A nanobody against a Fructilactobacillus florum phosphoribosyltransferase domain

The surface in question is built from both ends of the target chain: an extended N-terminal stretch with a short strand, a loop and helix from near the C-terminus, and the terminal histidine. It offers a mixture of aromatic, aliphatic and polar groups. The target is a phosphoribosyltransferase domain-containing protein from Fructilactobacillus florum, and the sequence may be just one domain of it.

Target: MKAPLISNRAFFPYKDQIKEYIKQYKLRGDYRLRLIMEPLFSNLARTNEMLVSIPVTATTIEQRGFNQVSGWFGSNQLFPALLALPKDRPQAAKGRHDRLSGPQRFVVNEKLRSACLNRDICLVDDIYTTGRTLHEAAWLLQSAGARHIRSVTLAH

Starting nanobody: QVQLQESGGGLVQAGGSLRLSCAASGTSYRIDEMGWYRQAPGKEREFVATIDDDGDTYYADSVKGRFTISRDNAKNTVYLQMNSLKPEDTAVYYCAVAVERRGILIVTDFYWGQGTQVTVSS

Co-folded model of the target and the binder:
Amino acid sequence: MKAPLISNRAFFPYKDQIKEYIKQYKLRGDYRLRLIMEPLFSNLARTNEMLVSIPVTATTIEQRGFNQVSGWFGSNQLFPALLALPKDRPQAAKGRHDRLSGPQRFVVNEKLRSACLNRDICLVDDIYTTGRTLHEAAWLLQSAGARHIRSVTLAH
Amino acid sequence: QVQLQESGGGLVQAGGSLRLSCAASGTSYRIDEMGWYRQAPGKEREFVATIDDDGDTYYADSVKGRFTISRDNAKNTVYLQMNSLKPEDTAVYYCAVAVERRGILIVTDFYWGQGTQVTVSS
Repeated sequence: MKAPLISNRAFFPYKDQIKEYIKQYKLRGDYRLRLIMEPLFSNLARTNEMLVSIPVTATTIEQRGFNQVSGWFGSNQLFPALLALPKDRPQAAKGRHDRLSGPQRFVVNEKLRSACLNRDICLVDDIYTTGRTLHEAAWLLQSAGARHIRSVTLAH
Repeated sequence: QVQLQESGGGLVQAGGSLRLSCAASGTSYRIDEMGWYRQAPGKEREFVATIDDDGDTYYADSVKGRFTISRDNAKNTVYLQMNSLKPEDTAVYYCAVAVERRGILIVTDFYWGQGTQVTVSS
């Protein structure tokens, strides 16, 4: 009898041209490709809504050179309200179960906990594969006092 | 309106077994993923197990070999068989489901049950 904890909206199925786009943008590092998707994300935030990215570890940032999600938001501020705990070994995912097999824990960024209080939040990520990531993120943000939480991804 | 009803919790001695059930109702949409999470007092909620509509399963390391997840798609019901229970398994167990709608966008709604208490005494 409840509204859902969180609803995810994805623009595209994760296949064909979207897989190739993500390969070129994310894995081969062609940062100019961010501009293709920017219009989908540029006015995403609602009034009083805080944009929060699903985090990556510092090790992942060093290996990839940029955060692929932030590139779609232009001048919009993304708040690092969640921090990722380090993974033992990064591995390219080929399916839903590969993304579930490693440590996928987050913690609230204590420096931003009070900023989440009574805020609506839009979580953003590149690919929705399973509900595990979004459930854990939403649960943590609710524990920090967030109100309505939704999410948007490029692909599913 | 989606409703989740957990059952099967209770008090059990260490080494014992319990079987949790969760029936999902109030939707004609596809239920993509069903699973279980748990939260012990004073701790953050943690992942326990999931099963998708193809029957593929995944478990947290802390429960592998002791817990088995299964689902009955005709009844929209997920089960968690918990064997060799330990005091550290004591928690409120929450059923979770992902309900998927495909249209112009792909919308996935996540629902949580009210929880069922599992207490494992030593």

Every structure and every verdict on binding here comes from a prediction, with nothing measured at the bench. Residues are numbered sequentially along each chain, without an antibody numbering scheme. All changes are in the nanobody, and each mutant is built on and compared with the running best. At first that is the starting design, which cannot be placed on the target with confidence.

The first mutant carries E100N, L105W, I106L and T108W, all in CDR3, and is disfavored by the calculation. It removes a negative charge and adds two bulky indoles. Tryptophan can bury a lot of surface when it finds a pocket, but no reliable pose emerges, so there are no contacts to explain the decline.

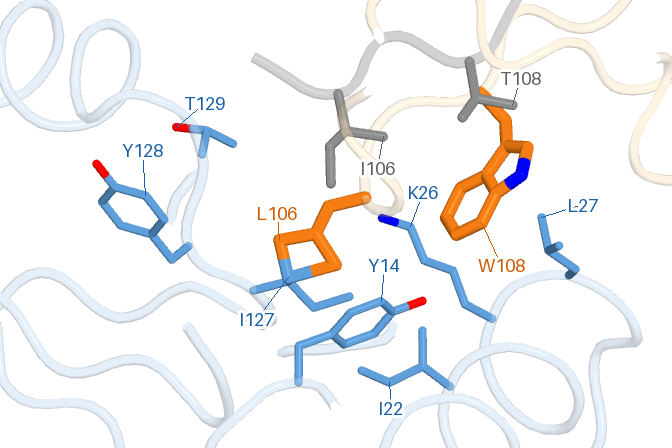
I106L and T108W near target Y14, K26 and Y128, with the old binder laid onto the new pose; old side chains are gray, new ones orange and target residues blue. Here and below, any dashes link polar atoms that lie close in one sampled model; the description keeps to bonds found in a majority of the models.

D56E in CDR2, with I106V and D109R in CDR3, is also disfavored. One acid grows longer, the isoleucine loses a carbon, and position 109 reverses its charge. The nanobody's placement stays uncertain.

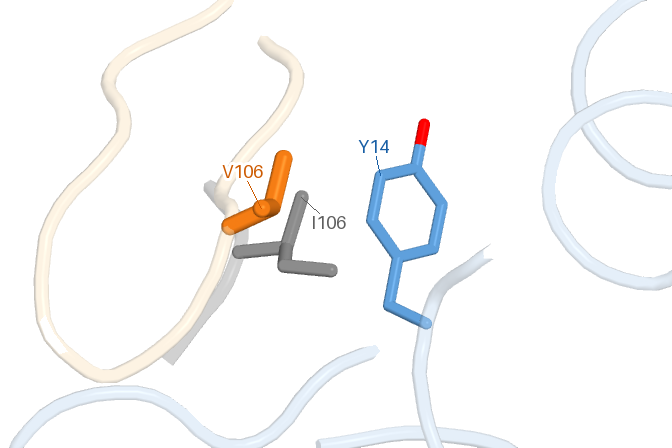
I106V and target Y14, with the old binder laid onto the new pose.

Next come D32E in CDR1, D52L in CDR2, and F110I and Y111T in CDR3, a set the calculation disfavors. Two neighboring rings give way to smaller, β-branched side chains. That leaves less surface for packing, though without a dependable pose the cause remains open.

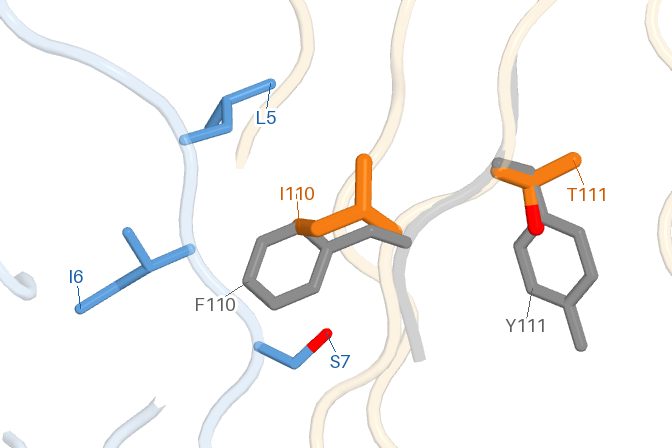
F110I and Y111T by target L5, I6 and S7, with the old binder laid onto the new pose.

Combining D52Y in CDR2 with E100L and I106N in CDR3 is disfavored. Two acids become uncharged and more hydrophobic, while an aliphatic position turns polar. None finds a partner we can trust.

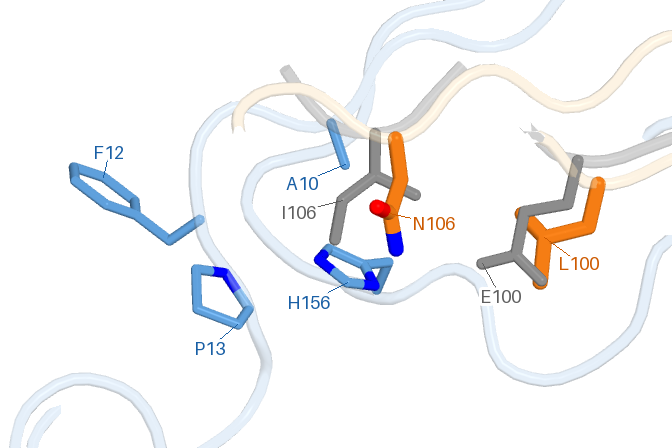
I106N and E100L near target A10, F12, P13 and H156.

The calculation disfavors the CDR3 trio E100P, F110I and Y111F. Proline restricts the backbone, position 110 loses its ring, and position 111 loses its hydroxyl. The modelled complex is again too uncertain to interpret.

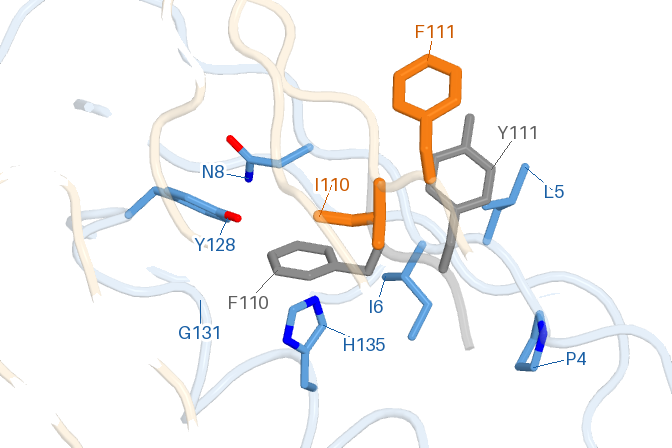
F110I and Y111F near target L5, I6, Y128 and H135.

With D56P in CDR2 and T108I and D109Y in CDR3, the mutant is disfavored. Two more acids are tested, one as a proline and one as an aromatic, and the threonine's hydroxyl is traded for hydrocarbon. No convincing docking results.

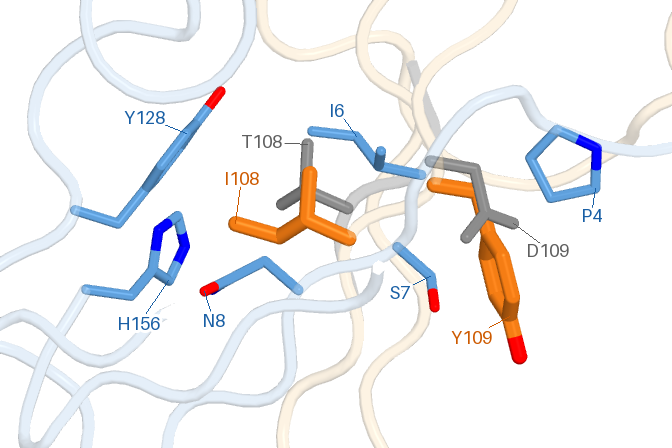
T108I and D109Y near target S7, N8 and Y128.

D56S in CDR2, together with L105I, I106L and D109P in CDR3, is likewise disfavored. Swapping leucine and isoleucine only moves a branch point, whereas proline removes a backbone hydrogen-bond donor. The pose is unresolved, so we cannot say which matters.

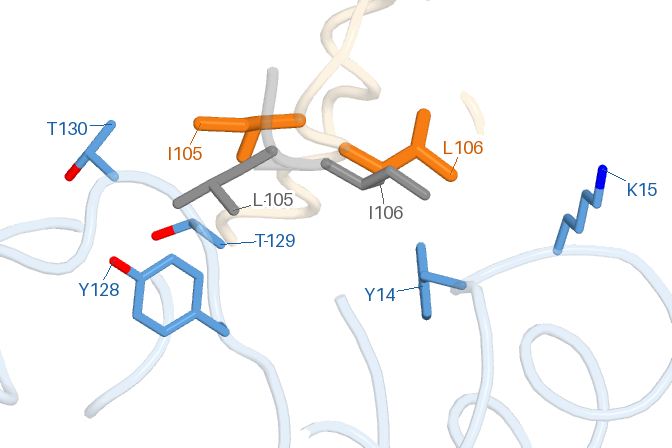
I106L and L105I near target Y14, K15 and Y128, with the old binder laid onto the new pose.

D52T and Y58A in CDR2, plus Y111D in CDR3, are disfavored by the calculation. Two tyrosine rings go, and a negative charge effectively moves from CDR2 to CDR3, without yielding a credible interface. The starting design is still the running best.

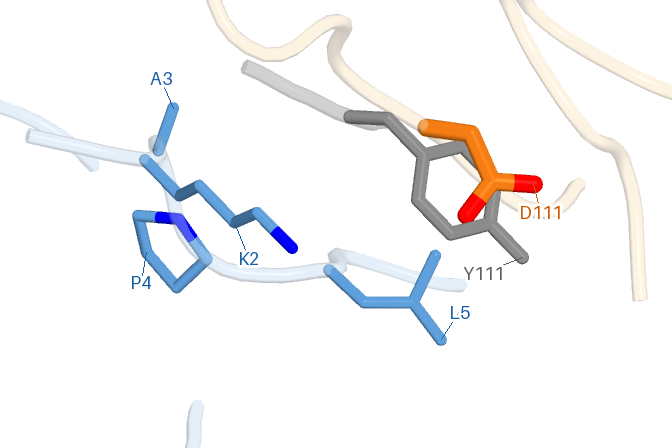
Y111D near target K2, A3, P4 and L5.

The mutant with D32N in CDR1, Y58S in CDR2, and E100D and D109Y in CDR3 is strongly favored by the calculation and becomes the running best. Now there is a pose to read. The nanobody's D100 hydrogen-bonds to target H156, a natural partner for a carboxylate, and its Y109 packs against target S7. N32 only grazes target Y128 and H156, and S58 just brushes target R132.

The unchanged residues show how it sits. The backbones of nanobody I106, T108 and F110 hydrogen-bond to those of target A10, N8 and I6, respectively, the alternating pattern of an antiparallel strand pair. Tyrosine suits a strand better than aspartate does, so D109Y may help this pairing. But it also appeared in a disfavored mutant, alongside D56P and T108I, and none of the four changes can take the credit alone.

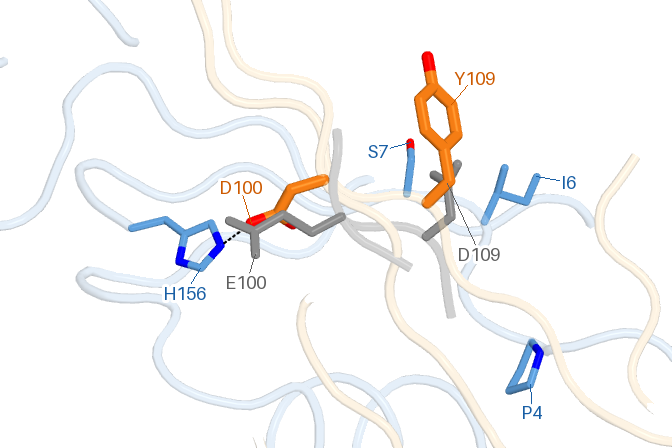
D109Y and E100D with target P4, I6, S7 and H156.

On this background, D100Y, I106T and T108L in CDR3 are strongly disfavored. In the running best, D100 bonds to target H156, I106 rests on target P13 and H156, and T108 lies against target Y128. The mutant has no reliable pose. Removing the carboxylate, making 106 polar and enlarging 108 could each disturb that fit.

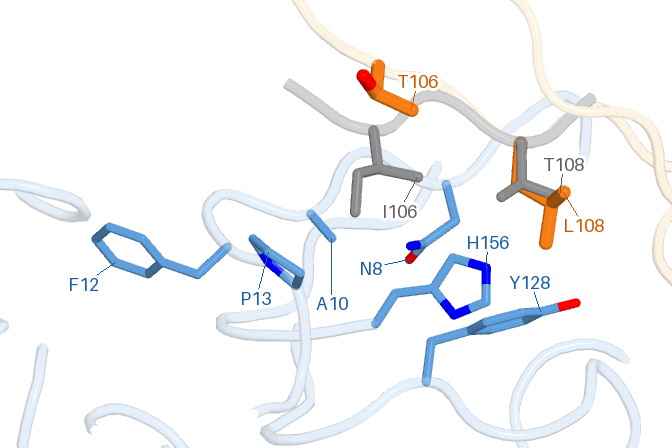
T108L and I106T laid onto the earlier design's pose, with target N8, P13, Y128 and H156.

R102I, T108S and F110W, all in CDR3, are disfavored by a wide margin. R102 has only glancing contact with target P13 and H156, but T108 belongs to the paired strand, and F110 nestles among target L5, S7, N8, Y128 and H135. The mutant docks differently: I102 and S108 have no consistent partners, and W110 lies on target L83. Perhaps the indole is too large for the phenyl ring's site, or serine supports the strand less well than threonine.

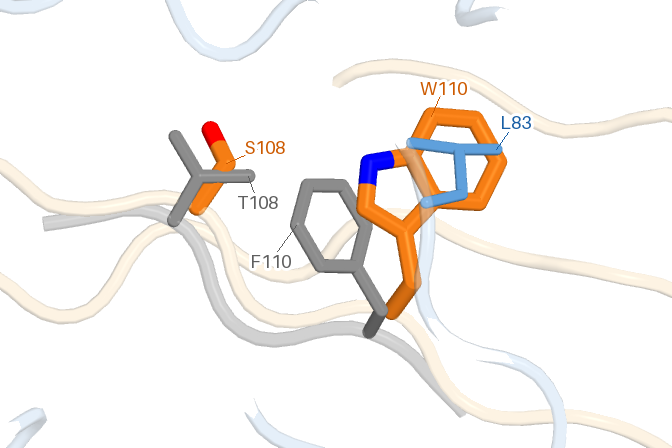
F110W and T108S with target L83, the old binder laid onto the new pose.

The calculation strongly disfavors E33S in CDR1 with D100R and T108A in CDR3. The nanobody's E33 had hydrogen-bonded to target Y128 and the backbone of G131 while lying against T130, and serine is probably too short to do the same. Arginine reverses the charge facing target H156, and alanine offers target Y128 little to pack on. A well-defined pose is lost.

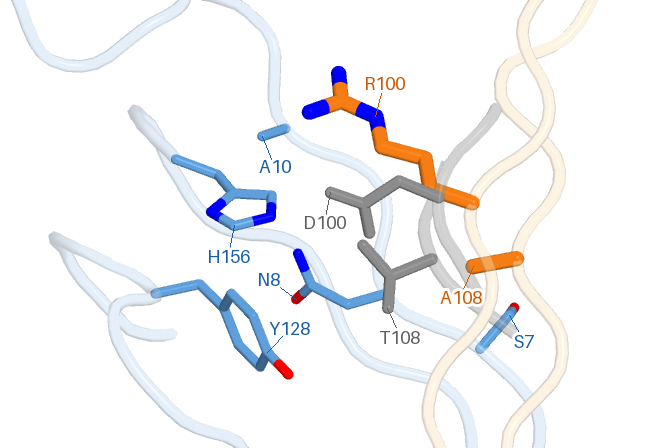
T108A and D100R laid onto the earlier design's pose, with target N8, Y128 and H156.

Y29D in CDR1, D56S in CDR2, and D100E and F110Y in CDR3 are strongly disfavored as well. Here the strand contact at 110 survives: Y110 keeps its backbone bond to target I6 and most of the packing, and adds a hydrogen bond to target Y128, though it leaves N8. Position 29 stays clear of the target. In CDR2, S56 and S58 now touch target H97, and D52 gains a hydrogen bond to H97 and a salt bridge to target R96.

Against those gains, E100 merely skims target H156, and the nanobody's E33 loses its bond to the target's G131 backbone. The original polar anchors may matter more than the new ones, and one extra methylene at 100 may be enough to misplace the carboxylate.

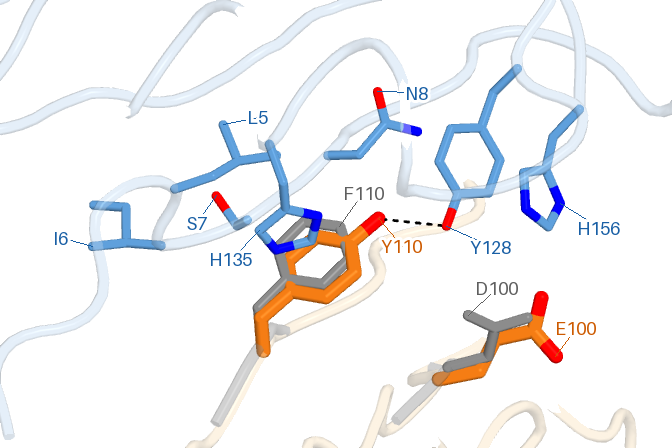
F110Y and D100E with target L5, I6, Y128, H135 and H156.

S58N in CDR2, with D100E and T108I in CDR3, is heavily disfavored by the calculation, and the pose becomes unreliable. S58 had only a marginal contact with target R132, so suspicion falls on the longer acid facing target H156 and the larger side chain against target Y128. Isoleucine keeps threonine's β-branch, so branching at 108 is not enough to rescue this combination.

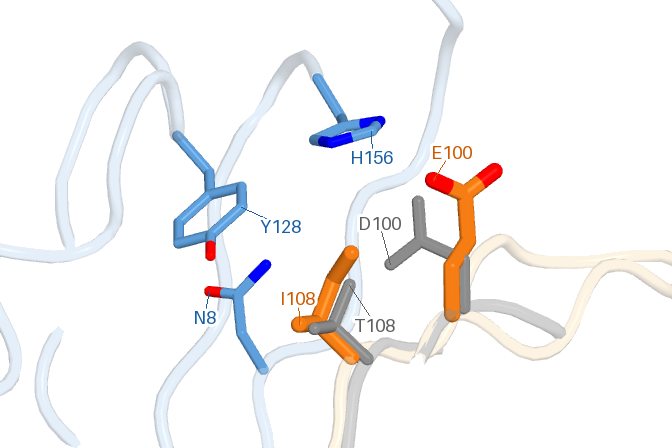
T108I and D100E near target N8, Y128 and H156.

The set N32M in CDR1 and R102E and I106L in CDR3 is strongly disfavored. N32 and R102 sat at the fringe of the interface near target H156, while I106 packed directly on target P13 and H156. No trustworthy pose remains. Leucine's different shape might fit poorly there, but the new methionine or the charge reversal could also be responsible.

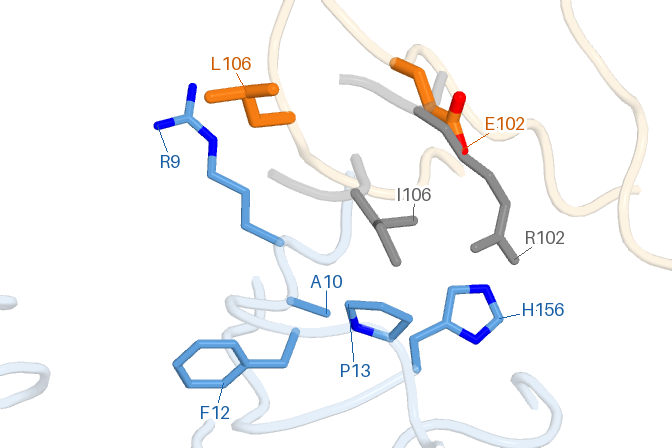
I106L and R102E laid onto the earlier design's pose, with target A10, P13 and H156.

S28T in CDR1, D56S in CDR2 and L105I in CDR3 are favored by the calculation, and all three enter the running best. Positions 28 and 56 make no lasting contact before or after. L105 packed on target F11, and I105 keeps that contact while reaching target R9 too. Isoleucine suits an extended backbone and can lie against the aliphatic part of an arginine, so it is a plausible contributor. It is not tested alone, however, and both L105I and D56S have appeared in disfavored combinations.

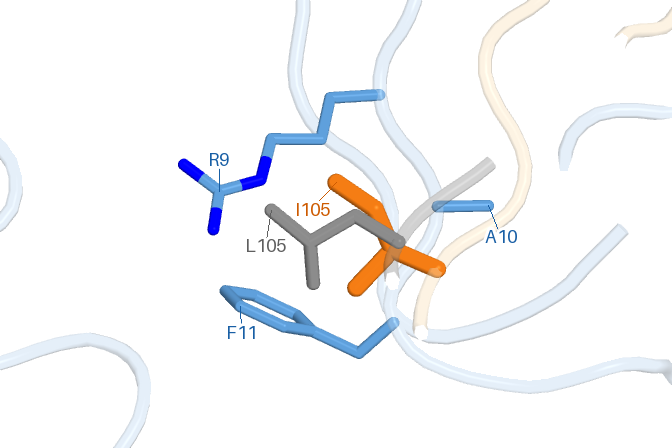
L105I with target R9, A10 and F11.

Adding D52R and Y59F in CDR2 and R102Y in CDR3 is favored, and this mutant becomes the running best. None of the three old side chains holds a steady contact in the preceding design. Now R52 lightly touches target T129 and T130, F59 grazes target R132, and Y102 remains uninvolved. Elsewhere, the framework's R45 and Y94 come to pack on target M1. Such light contacts at the changed positions do not explain the predicted gain, which may reflect a small adjustment in how the whole nanobody sits.

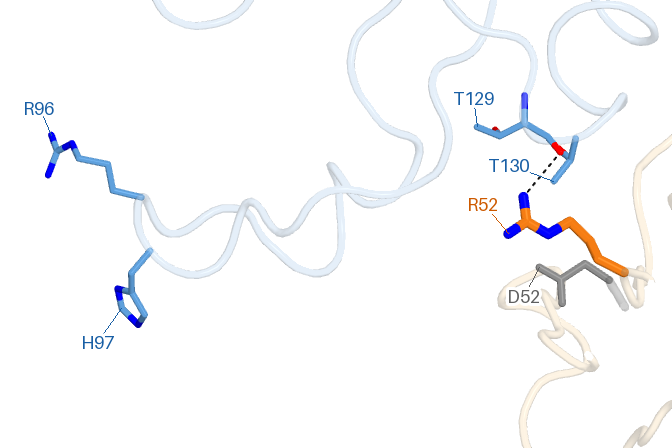
D52R with target R96, H97, T129 and T130.

The CDR3 changes I106A, T108I and F110L are strongly disfavored by the calculation, and the nanobody can no longer be placed reliably. All three residues pair with the target's backbone. Their replacements could in principle make the same bonds, but alanine gives up packing on target P13 and H156, isoleucine adds bulk by target Y128, and leucine takes the ring away from target Y128 and H135. The pairing seems to need side chains that fit.

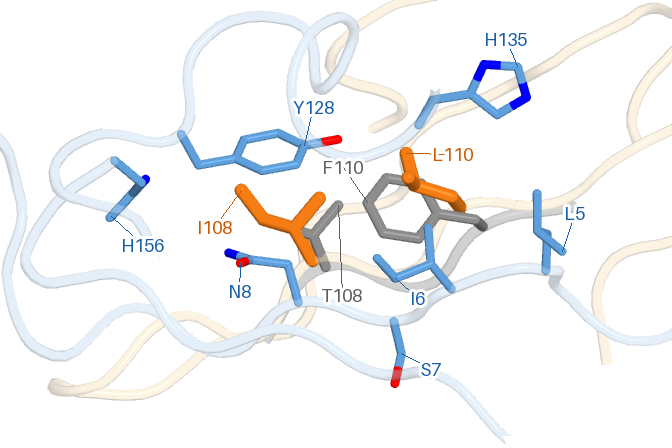
F110L and T108I near target L5, I6, N8, Y128 and H135.

The best design overall is therefore the one completed by D52R, Y59F and R102Y. It also carries S28T, D32N, D56S, Y58S, E100D, L105I and D109Y. The calculation strongly favors it over the start and models its interface with confidence.

Final nanobody: QVQLQESGGGLVQAGGSLRLSCAASGTTYRINEMGWYRQAPGKEREFVATIRDDGSTSFADSVKGRFTISRDNAKNTVYLQMNSLKPEDTAVYYCAVAVDRYGIIIVTYFYWGQGTQVTVSS

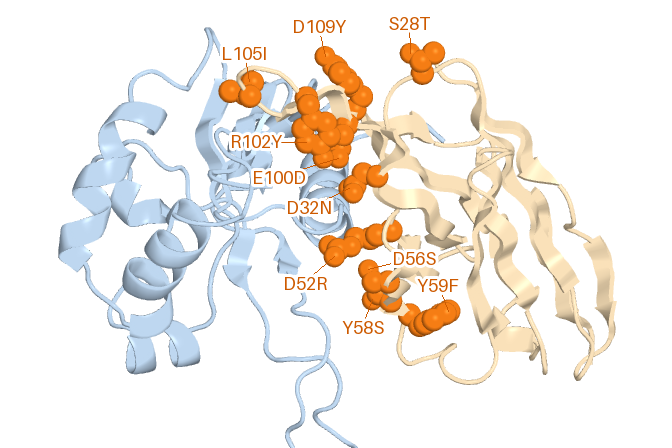
The final complex, with the target pale blue, the nanobody pale orange, and side chains that differ from the start as orange spheres.

What the predictions favor on this target is an extended CDR3 paired with the backbone of target I6, N8 and A10. The nanobody supplies a branched hydrophobe at 106 for target P13 and H156, a compact threonine at 108 for Y128, and a phenyl ring at 110 among L5, Y128 and H135. Between and beside these, its I105, V107 and Y109 give hydrophobic or aromatic cover to target F11, R9 and S7. Two acids add polar anchors: a short aspartate at 100 for target H156, and a glutamate at 33 for the backbone of target G131.

The framework completes the predicted interface, largely with aromatics. The nanobody's Y37, R45 and W112 gather around target W139, with R45 also bonding to target Q142. Its F47 lies on target R132, and its R45, Y94 and W112 cover target M1.

The predictions argue against replacing I106, T108 or F110, even conservatively, and against lengthening or removing the acid at 100 or shortening the one at 33. Every mutant that does so is disfavored, although each carries several changes, so no single cause is established. There appears to be more room for variation at the margins, at nanobody positions 28, 52, 56, 59 and 102, provided the paired strand and its anchors stay in place.